Client: My target is a DUF4913 domain-containing protein from Phytoactinopolyspora, and my starting design is an 81-residue minibinder.

Target: MLSVADRSRDLDDGPDPGPARPINWDRLSASEAEREWLVLNKWVDWLRSTYNLTDFVVPPYWHRHPALVWELSALHLYWLDAYSGCARDPLNWHREFADSRARLREWVASSGEMSSITWPGESGANTRHDADFVLFVADDVNRRRAAETARHDDGRNPR

Starting design: SEAEEEEKLAYAETILRLFPYILENNDKALDDYERNDDWQDMFDRLLKKIGLSDDDREEFVEEFEEAVDELIEEAERRKRR

The two are predicted to dock like this:
Amino acid sequence: MLSVADRSRDLDDGPDPGPARPINWDRLSASEAEREWLVLNKWVDWLRSTYNLTDFVVPPYWHRHPALVWELSALHLYWLDAYSGCARDPLNWHREFADSRARLREWVASSGEMSSITWPGESGANTRHDADFVLFVADDVNRRRAAETARHDDGRNPR
Amino acid sequence: SEAEEEEKLAYAETILRLFPYILENNDKALDDYERNDDWQDMFDRLLKKIGLSDDDREEFVEEFEEAVDELIEEAERRKRR
């Protein structure tokens, strides 16, 4: 009898030529999460620069806020799909992006992100943001790896 | 505890893999790190934050320096094209 986890895996197993599949950040393996964090961070940097997004929409430590991560991840995947299809698809993406900007701004404002996040010290703000991102991702990947190892080692005699 | 130490080492290994990737995928960050000689200090501070011993930190810092040196050499070769 297949478990609920097995059925979820089957649903996740539909790689057809249609639109890019959504990323369920709760189901990523450690290695998948490591890859997806790096990909998303690079795209978010591009997005922020290309569209002149302010910290009120995408703050420096956006990776620490799940709602922002899930929204930006979905927006990224839709962006990839929009630029692989019909000529009107990028305009549809821009309309959804306008809605995403409003949601991001609201979530940032309600979280107190802009008022509560300070990086101690002075210069090197970009280096500190990169260091914080690396620390956060390493913690996330390590947590996922530990969970995977615990599942594989449950048959051993620990003590 | 031994399990806690193993977790710290796995954490450090992940950091070691991630830092060069950020530099490699962001030319401005790599240029900033080349001009600002604080990247080794930042990496060491991350390792201190997770609680690695001095001996383990020294080993990881050496590996980090080698990885970054490789990235700098590769970036220099690309500029010559």

How does the binder sit?

Consultant: Mainly on its first helix. Binder Tyr11, Thr14, Ile15, Leu18, Phe19 and Ile22 lie along the target's helical stretch from Asp130 to Asn142. Binder Tyr21 rests on target Leu38, and binder Arg17 forms a salt bridge with target Glu34. From the third helix, Met42, Leu46 and Lys49 cover target Thr127, Ala131 and Leu135. All the structures and outcomes we discuss are computed, not measured.

Client: Does Leu18→Tyr in the binder improve binding to the target?

Consultant: No, it is predicted to make binding worse. Binder Leu18 nestles among target Glu34, Leu38, Val134, Val137 and Ala138, while the mutant cannot be placed reliably. A large ring with a hydroxyl probably suits this mostly nonpolar patch poorly. Leucine stays.

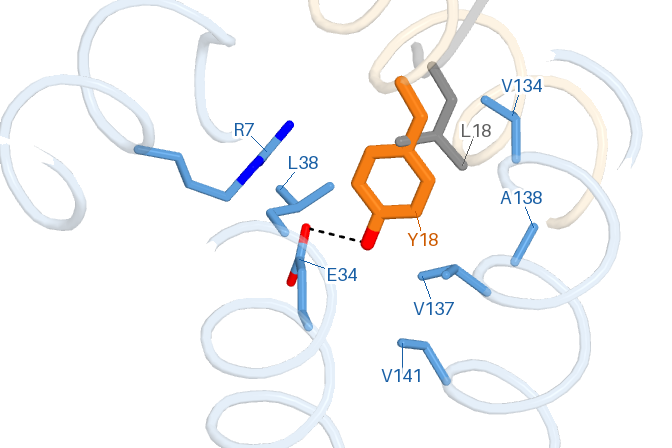
Leu18→Tyr near target Glu34, Leu38, Val134 and Val137, with the old side chain gray, the new one orange and target residues blue. Each close-up shows one of several predicted models, with close polar atoms joined by dashes; the text goes by what most predictions agree on, which may be fewer bonds.

Client: Can I order Ala10→Ser with Asn25→Val without worrying about losing binding?

Consultant: Yes, predicted binding holds steady. Both sit at the fringe of the first helix's contact surface. Position 10 goes from grazing target Asn142 to grazing Arg145, and position 25 only brushes target Lys42 either way. With no gain, neither is kept.

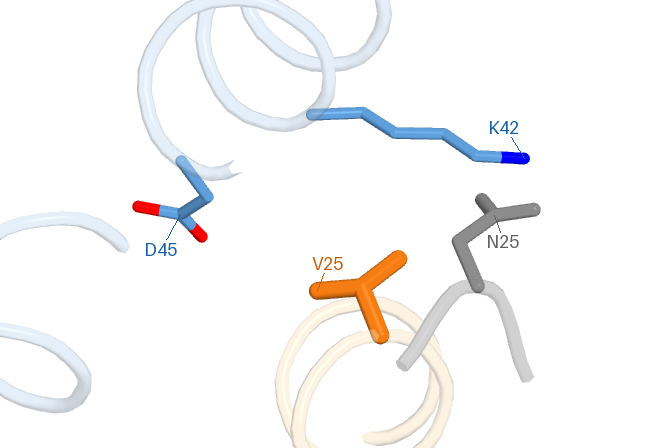
Asn25→Val beside target Lys42 and Asp45.

Client: Tell me whether the mutant with Thr14→Trp and Leu18→Asn gains or loses affinity.

Consultant: It loses a great deal of predicted affinity and is dropped. Binder Thr14 originally lies against target Ala138 and Val141, next to the leucine's patch. The mutant has no trustworthy binding arrangement, so I can only infer that tryptophan crowds the surface, that asparagine is too polar, or both.

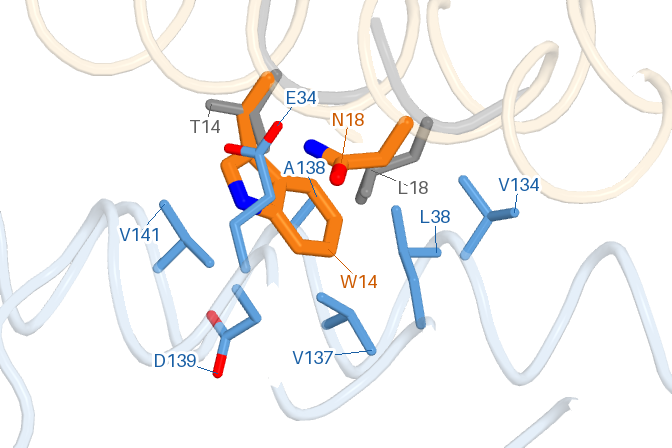
Thr14→Trp and Leu18→Asn laid onto the earlier pose, with target Leu38, Val134, Ala138 and Val141.

Client: If Thr14→Lys, Arg17→His and Leu18→Met went into the binder, would the complex be more or less stable?

Consultant: Far less stable, by prediction, so the starting design stands. These mutations alter the central packing and the partner of target Glu34 at once. Where the mutant would sit is uncertain, and the blame cannot be divided.

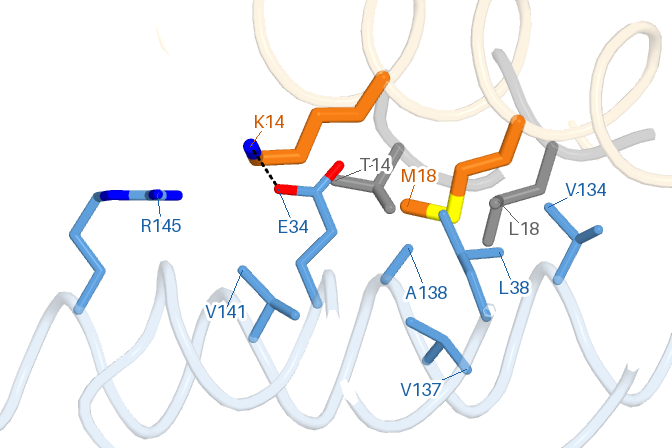
Leu18→Met and Thr14→Lys among target Glu34, Leu38, Val141 and Arg145.

Client: Does Ile15→His with Met42→Asp improve binding?

Consultant: No, modelled binding is much worse, and the pair is discarded. Binder Ile15 covers target Val134 and Ala138, while binder Met42 meets target Thr127 and Ala131. No convincing placement emerges for the mutant, perhaps because polar or charged groups are costly to bury on these largely nonpolar surfaces.

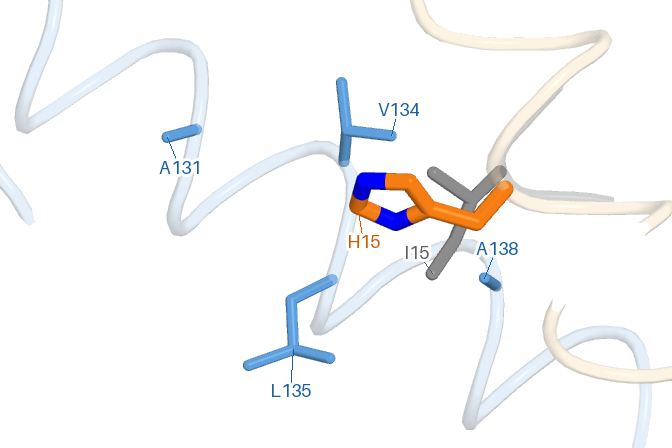
Ile15→His facing target Ala131, Val134, Leu135 and Ala138.

Client: Can I order Tyr11→His with Asn25→Arg without risking binding?

Consultant: Yes, binding is expected to improve, and this becomes the best design so far. Binder His11 gives up tyrosine's contact with target Leu135, but stays against Ala138, Asp139 and Asn142 and hydrogen-bonds to the Asp139 backbone. Binder Arg25 forms salt bridges with target Asp45 and Asp130, where the shorter, neutral asparagine only skimmed target Lys42. Either mutation, or both, could supply the gain.

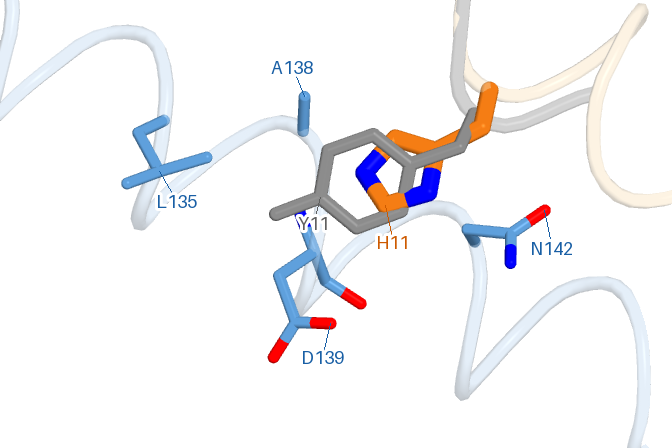
Tyr11→His beside target Leu135, Ala138, Asp139 and Asn142.

Client: Tell me whether the Tyr21→Phe mutant gains or loses affinity.

Consultant: Neither; predicted affinity is about unchanged, so tyrosine stays. The ring still rests on target Leu38 but loses its hydrogen bond to that residue's backbone. New contacts may compensate: binder Ile22 reaches target Leu38, and binder Asn26 hydrogen-bonds to target Asp45.

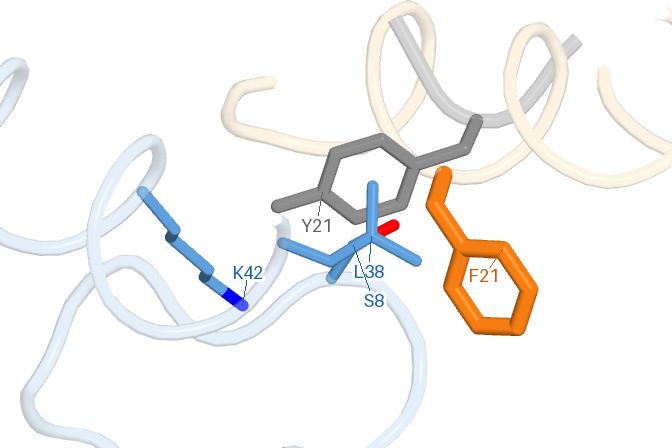
Tyr21→Phe near target Leu38 and Lys42.

Client: If Leu18→Lys went in, would the complex be more or less stable?

Consultant: Much less stable in the prediction, and it is not kept. Leucine's snug fit gives way to an uncertain placement. Burying a charge among target Leu38, Val134 and Val137 probably costs more than nearby target Glu34 could repay.

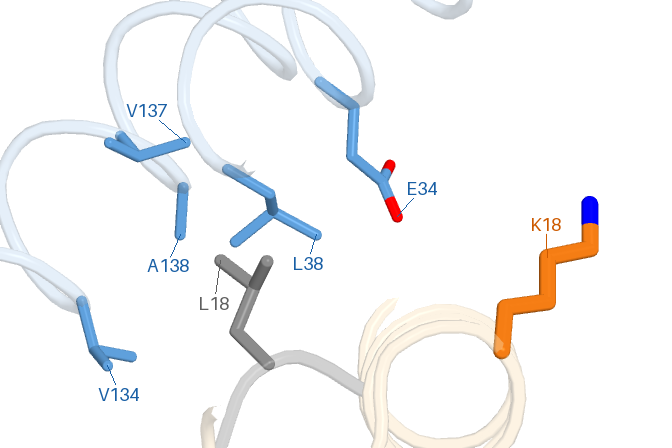
Leu18→Lys laid onto the earlier pose, with target Glu34, Leu38, Val134 and Val137.

Client: Does Glu7→Arg with Thr14→Ser improve binding?

Consultant: No, computed binding worsens, and both are left out. Binder position 7 hardly engages the target in either form. Ser14 still meets target Ala138 but loses threonine's contact with target Val141 and its hydrogen bond to target Arg145. That suggests threonine's methyl group helps seat the helix, though the paired mutation prevents a firm conclusion.

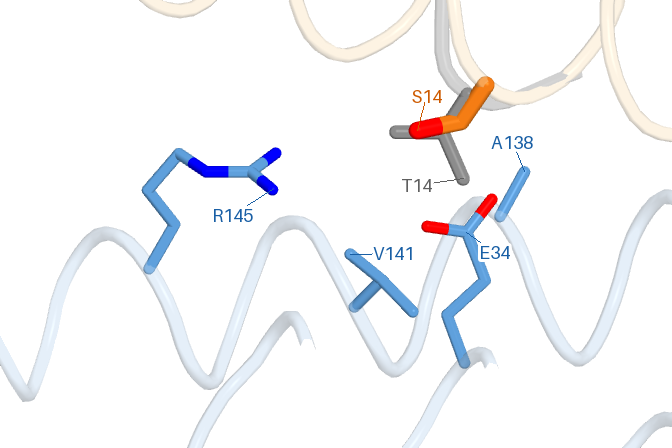
Thr14→Ser with target Ala138, Val141 and Arg145.

Client: Can I order Asp32→His with Met42→Phe without worrying about losing binding?

Consultant: No, binding is predicted to drop, so neither is adopted. Binder position 32, in the second helix, goes from having no steady partner to touching target Ser123. Binder Phe42 meets target Thr127 instead of Ala131. The whole binder shifts, and its Trp39 leaves target Asp130. The rigid phenyl ring may fit less easily than flexible methionine, but histidine could also contribute.

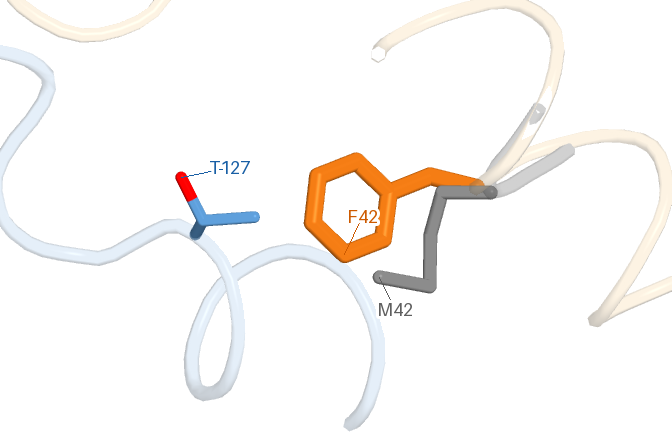
Met42→Phe near target Thr127, with the old binder laid onto the new pose.

Client: Tell me whether the His11→Asn mutant gains or loses affinity.

Consultant: It loses predicted affinity, so histidine remains. Binder Asn11 retains target Asn142, but not the packing against target Ala138 and Asp139 or the backbone hydrogen bond. Polarity alone seems insufficient here; the reach and surface of a ring probably matter.

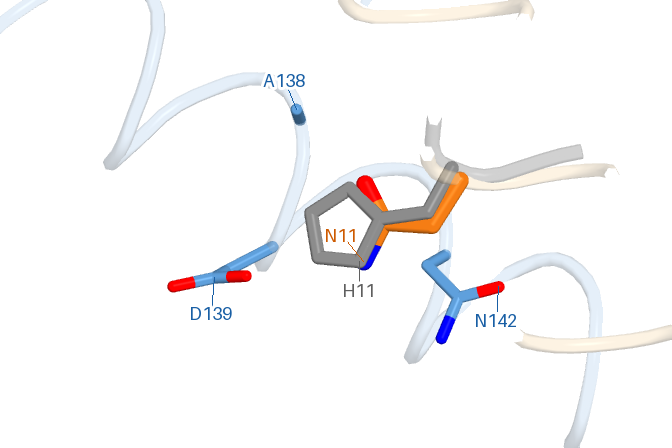
His11→Asn beside target Ala138, Asp139 and Asn142.

Client: If Asp32→Asn went in, would the complex be more or less stable?

Consultant: About equally stable, as modelled, and it is not carried forward. Neither side chain holds a lasting contact with the target, so this charge appears unimportant. Binder Lys49 slips off target Leu135 without evident cost.

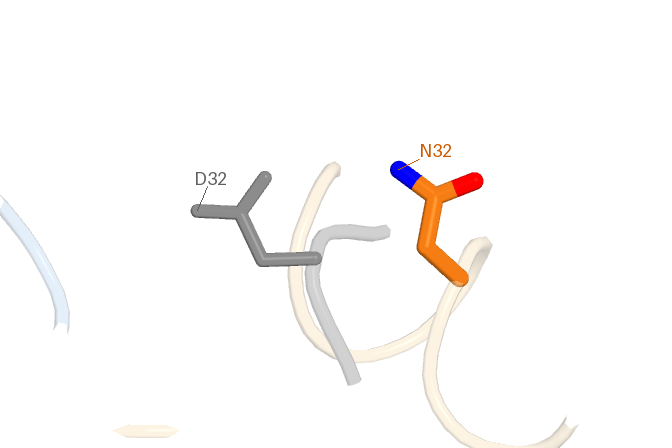
Asp32→Asn, with the old binder laid onto the new pose and no target residue close enough to draw.

Client: Does Ala10→Ile improve binding?

Consultant: No, the prediction is roughly neutral, and alanine stays. Both residues merely graze target Asn142 and Arg145, so the added nonpolar bulk apparently finds nothing to fill. Binder Thr14 also loses its hydrogen bond to target Arg145.

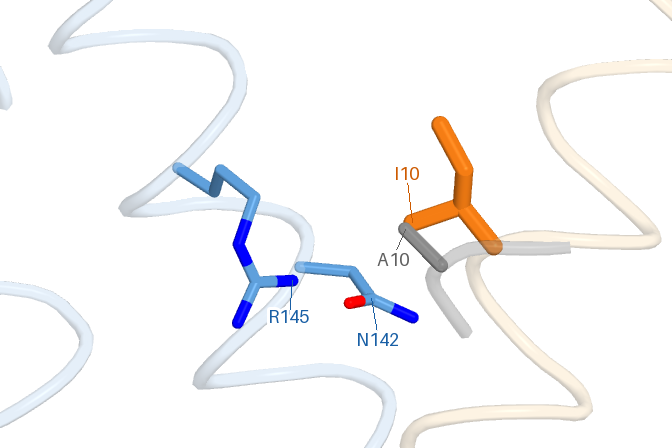
Ala10→Ile near target Asn142 and Arg145.

Client: Can I order Trp39→Leu without risking binding?

Consultant: No, expected binding falls, so tryptophan is retained. From the binder's third helix, Trp39 spans target Thr127 and Asp130, whereas leucine reaches only Thr127. Binder Phe19 also leaves target Ala131. The broad indole ring probably covers surface that leucine cannot.

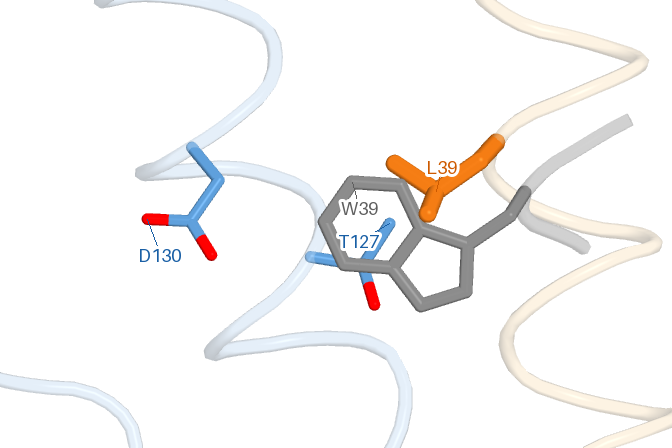
Trp39→Leu against target Thr127 and Asp130.

Client: Tell me whether the mutant with Arg17→Met and Asp38→Asn gains or loses affinity.

Consultant: It is predicted to lose affinity and is set aside. Methionine removes a positive charge near target Arg145, but also the salt bridge to target Glu34. Binder position 38 loses only a glancing contact with target Ser123. The bridge may be worth more than the repulsion costs, although neither mutation is isolated.

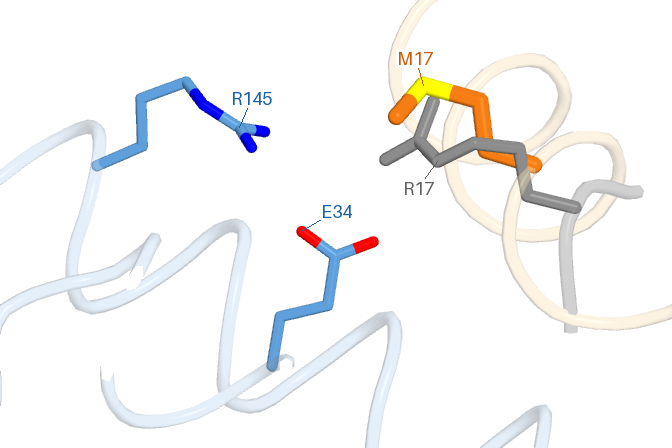
Arg17→Met with target Glu34 and Arg145.

Client: If Phe19→Ala, Tyr21→Phe and Glu66→Asp went in, would the complex be more or less stable?

Consultant: More stable, by prediction, and all three enter the best design so far. Binder Phe19 lay against target Ala131 and Val134, while alanine just brushes Val134. Binder Phe21 keeps target Leu38 without the hydrogen bond, and position 66, in the fourth helix, has no steady partner either way.

Those local changes do not explain a gain, and Tyr21→Phe alone is neutral. However, binder Asp38 now meets target Thr127 and binder Trp39 reaches target Ala131, so shrinking position 19 may let the third helix settle in.

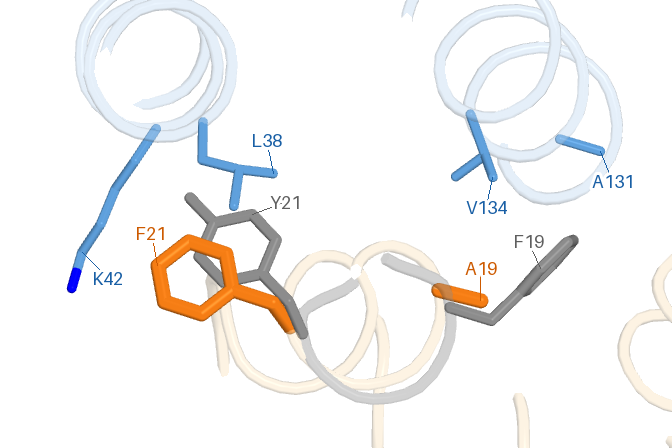
Tyr21→Phe and Phe19→Ala with target Leu38, Lys42, Ala131 and Val134.

Client: Does Pro20→Thr improve binding?

Consultant: Yes, predicted binding improves, making this the best design so far. The contacts offer little explanation, since neither residue steadily touches the target. Binder Ala10 gains packing against target Arg145, but binder Arg25 loses target Lys42 and its bridge to Asp130, and binder Trp39 loses target Ala131. Proline lacks the backbone hydrogen that helices use for bonding, so replacing it may relax the first helix.

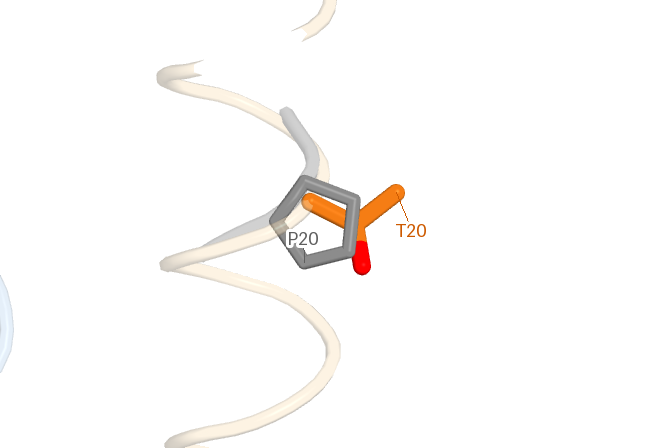
Pro20→Thr, with no target residue near enough to show.

Client: Can I order Glu7→Tyr with Met42→Thr without worrying about losing binding?

Consultant: Yes, modelled binding holds steady, though the pair is not kept. Binder position 7 trades a hydrogen bond to target Asn142 for packing against it. Binder position 42 moves from target Ala131 to Thr127, while binder Trp39 picks up Ala131. These exchanges seem to balance.

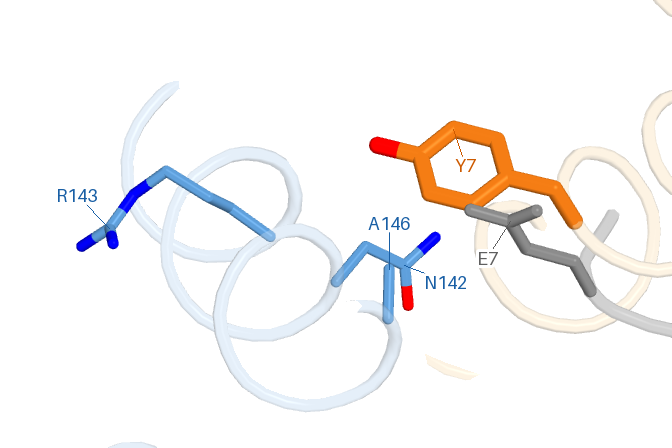
Glu7→Tyr near target Asn142, Arg143 and Ala146.

Client: Tell me whether the mutant with Phe21→Trp and Arg45→Ile gains or loses affinity.

Consultant: It gains predicted affinity, and both mutations are kept. Binder Trp21 extends from target Leu38 to Asn41 and Lys42. Binder Arg45 had no steady partner, whereas Ile45 lies against target Trp119 and Pro120, loop residues suited to a nonpolar neighbor. Binder Met42 also reaches target Trp119, and binder Asp38 hydrogen-bonds to the backbone of target Gly124. Both mutations add contact, so neither gets sole credit.

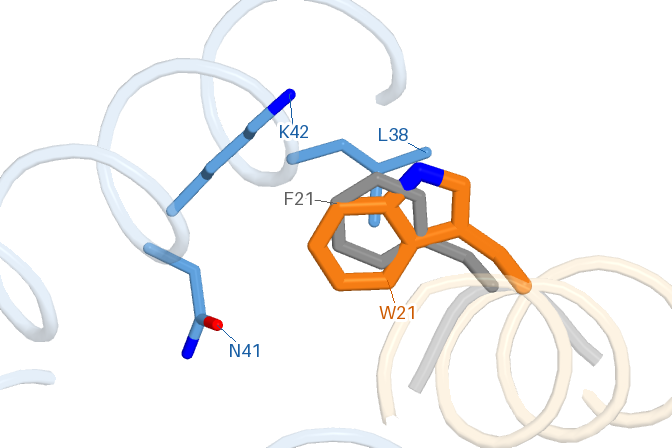
Phe21→Trp against target Leu38, Asn41 and Lys42.

Client: Which design is best overall?

Consultant: That one, carrying Tyr11→His, Phe19→Ala, Pro20→Thr, Tyr21→Trp, Asn25→Arg, Arg45→Ile and Glu66→Asp. It is predicted to bind far better than the start, with a confidently modelled interface.

Final design: SEAEEEEKLAHAETILRLATWILERNDKALDDYERNDDWQDMFDILLKKIGLSDDDREEFVEEFEDAVDELIEEAERRKRR

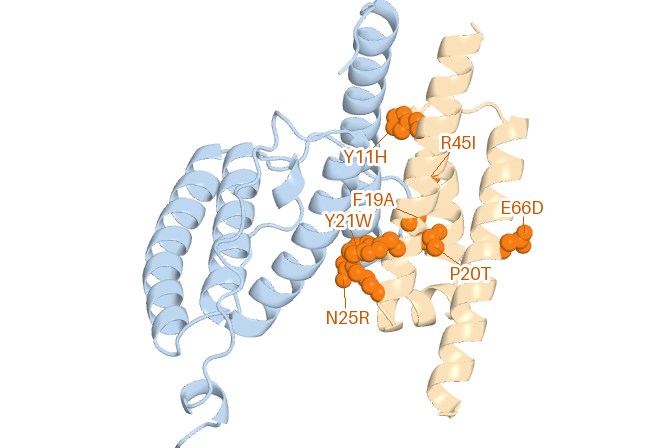
The whole final complex, with the target pale blue, the binder pale orange and side chains that differ from the start as orange spheres.

Client: So what does this target want from a binder?

Consultant: The predictions favor a helix with a compact, largely nonpolar center: binder Leu18, Ile15 and Thr14 against target Leu38, Val134, Val137, Ala138 and Val141. Around it they favor matched polar groups, with binder His11 at target Asp139, binder Arg17 at target Glu34 and binder Arg25 at target Asp45. Broad rings at binder positions 21 and 39 widen the interface, as do nonpolar Met42, Ile45 and Leu46 around target Trp119. A small residue at binder position 19 may help, though that preference, like several others, rests on combined mutations.

On the binder, the predictions argue against replacing Leu18, especially with a charge, making the nonpolar center polar, shrinking His11 or Trp39, and leaving proline at position 20 in the main binding helix.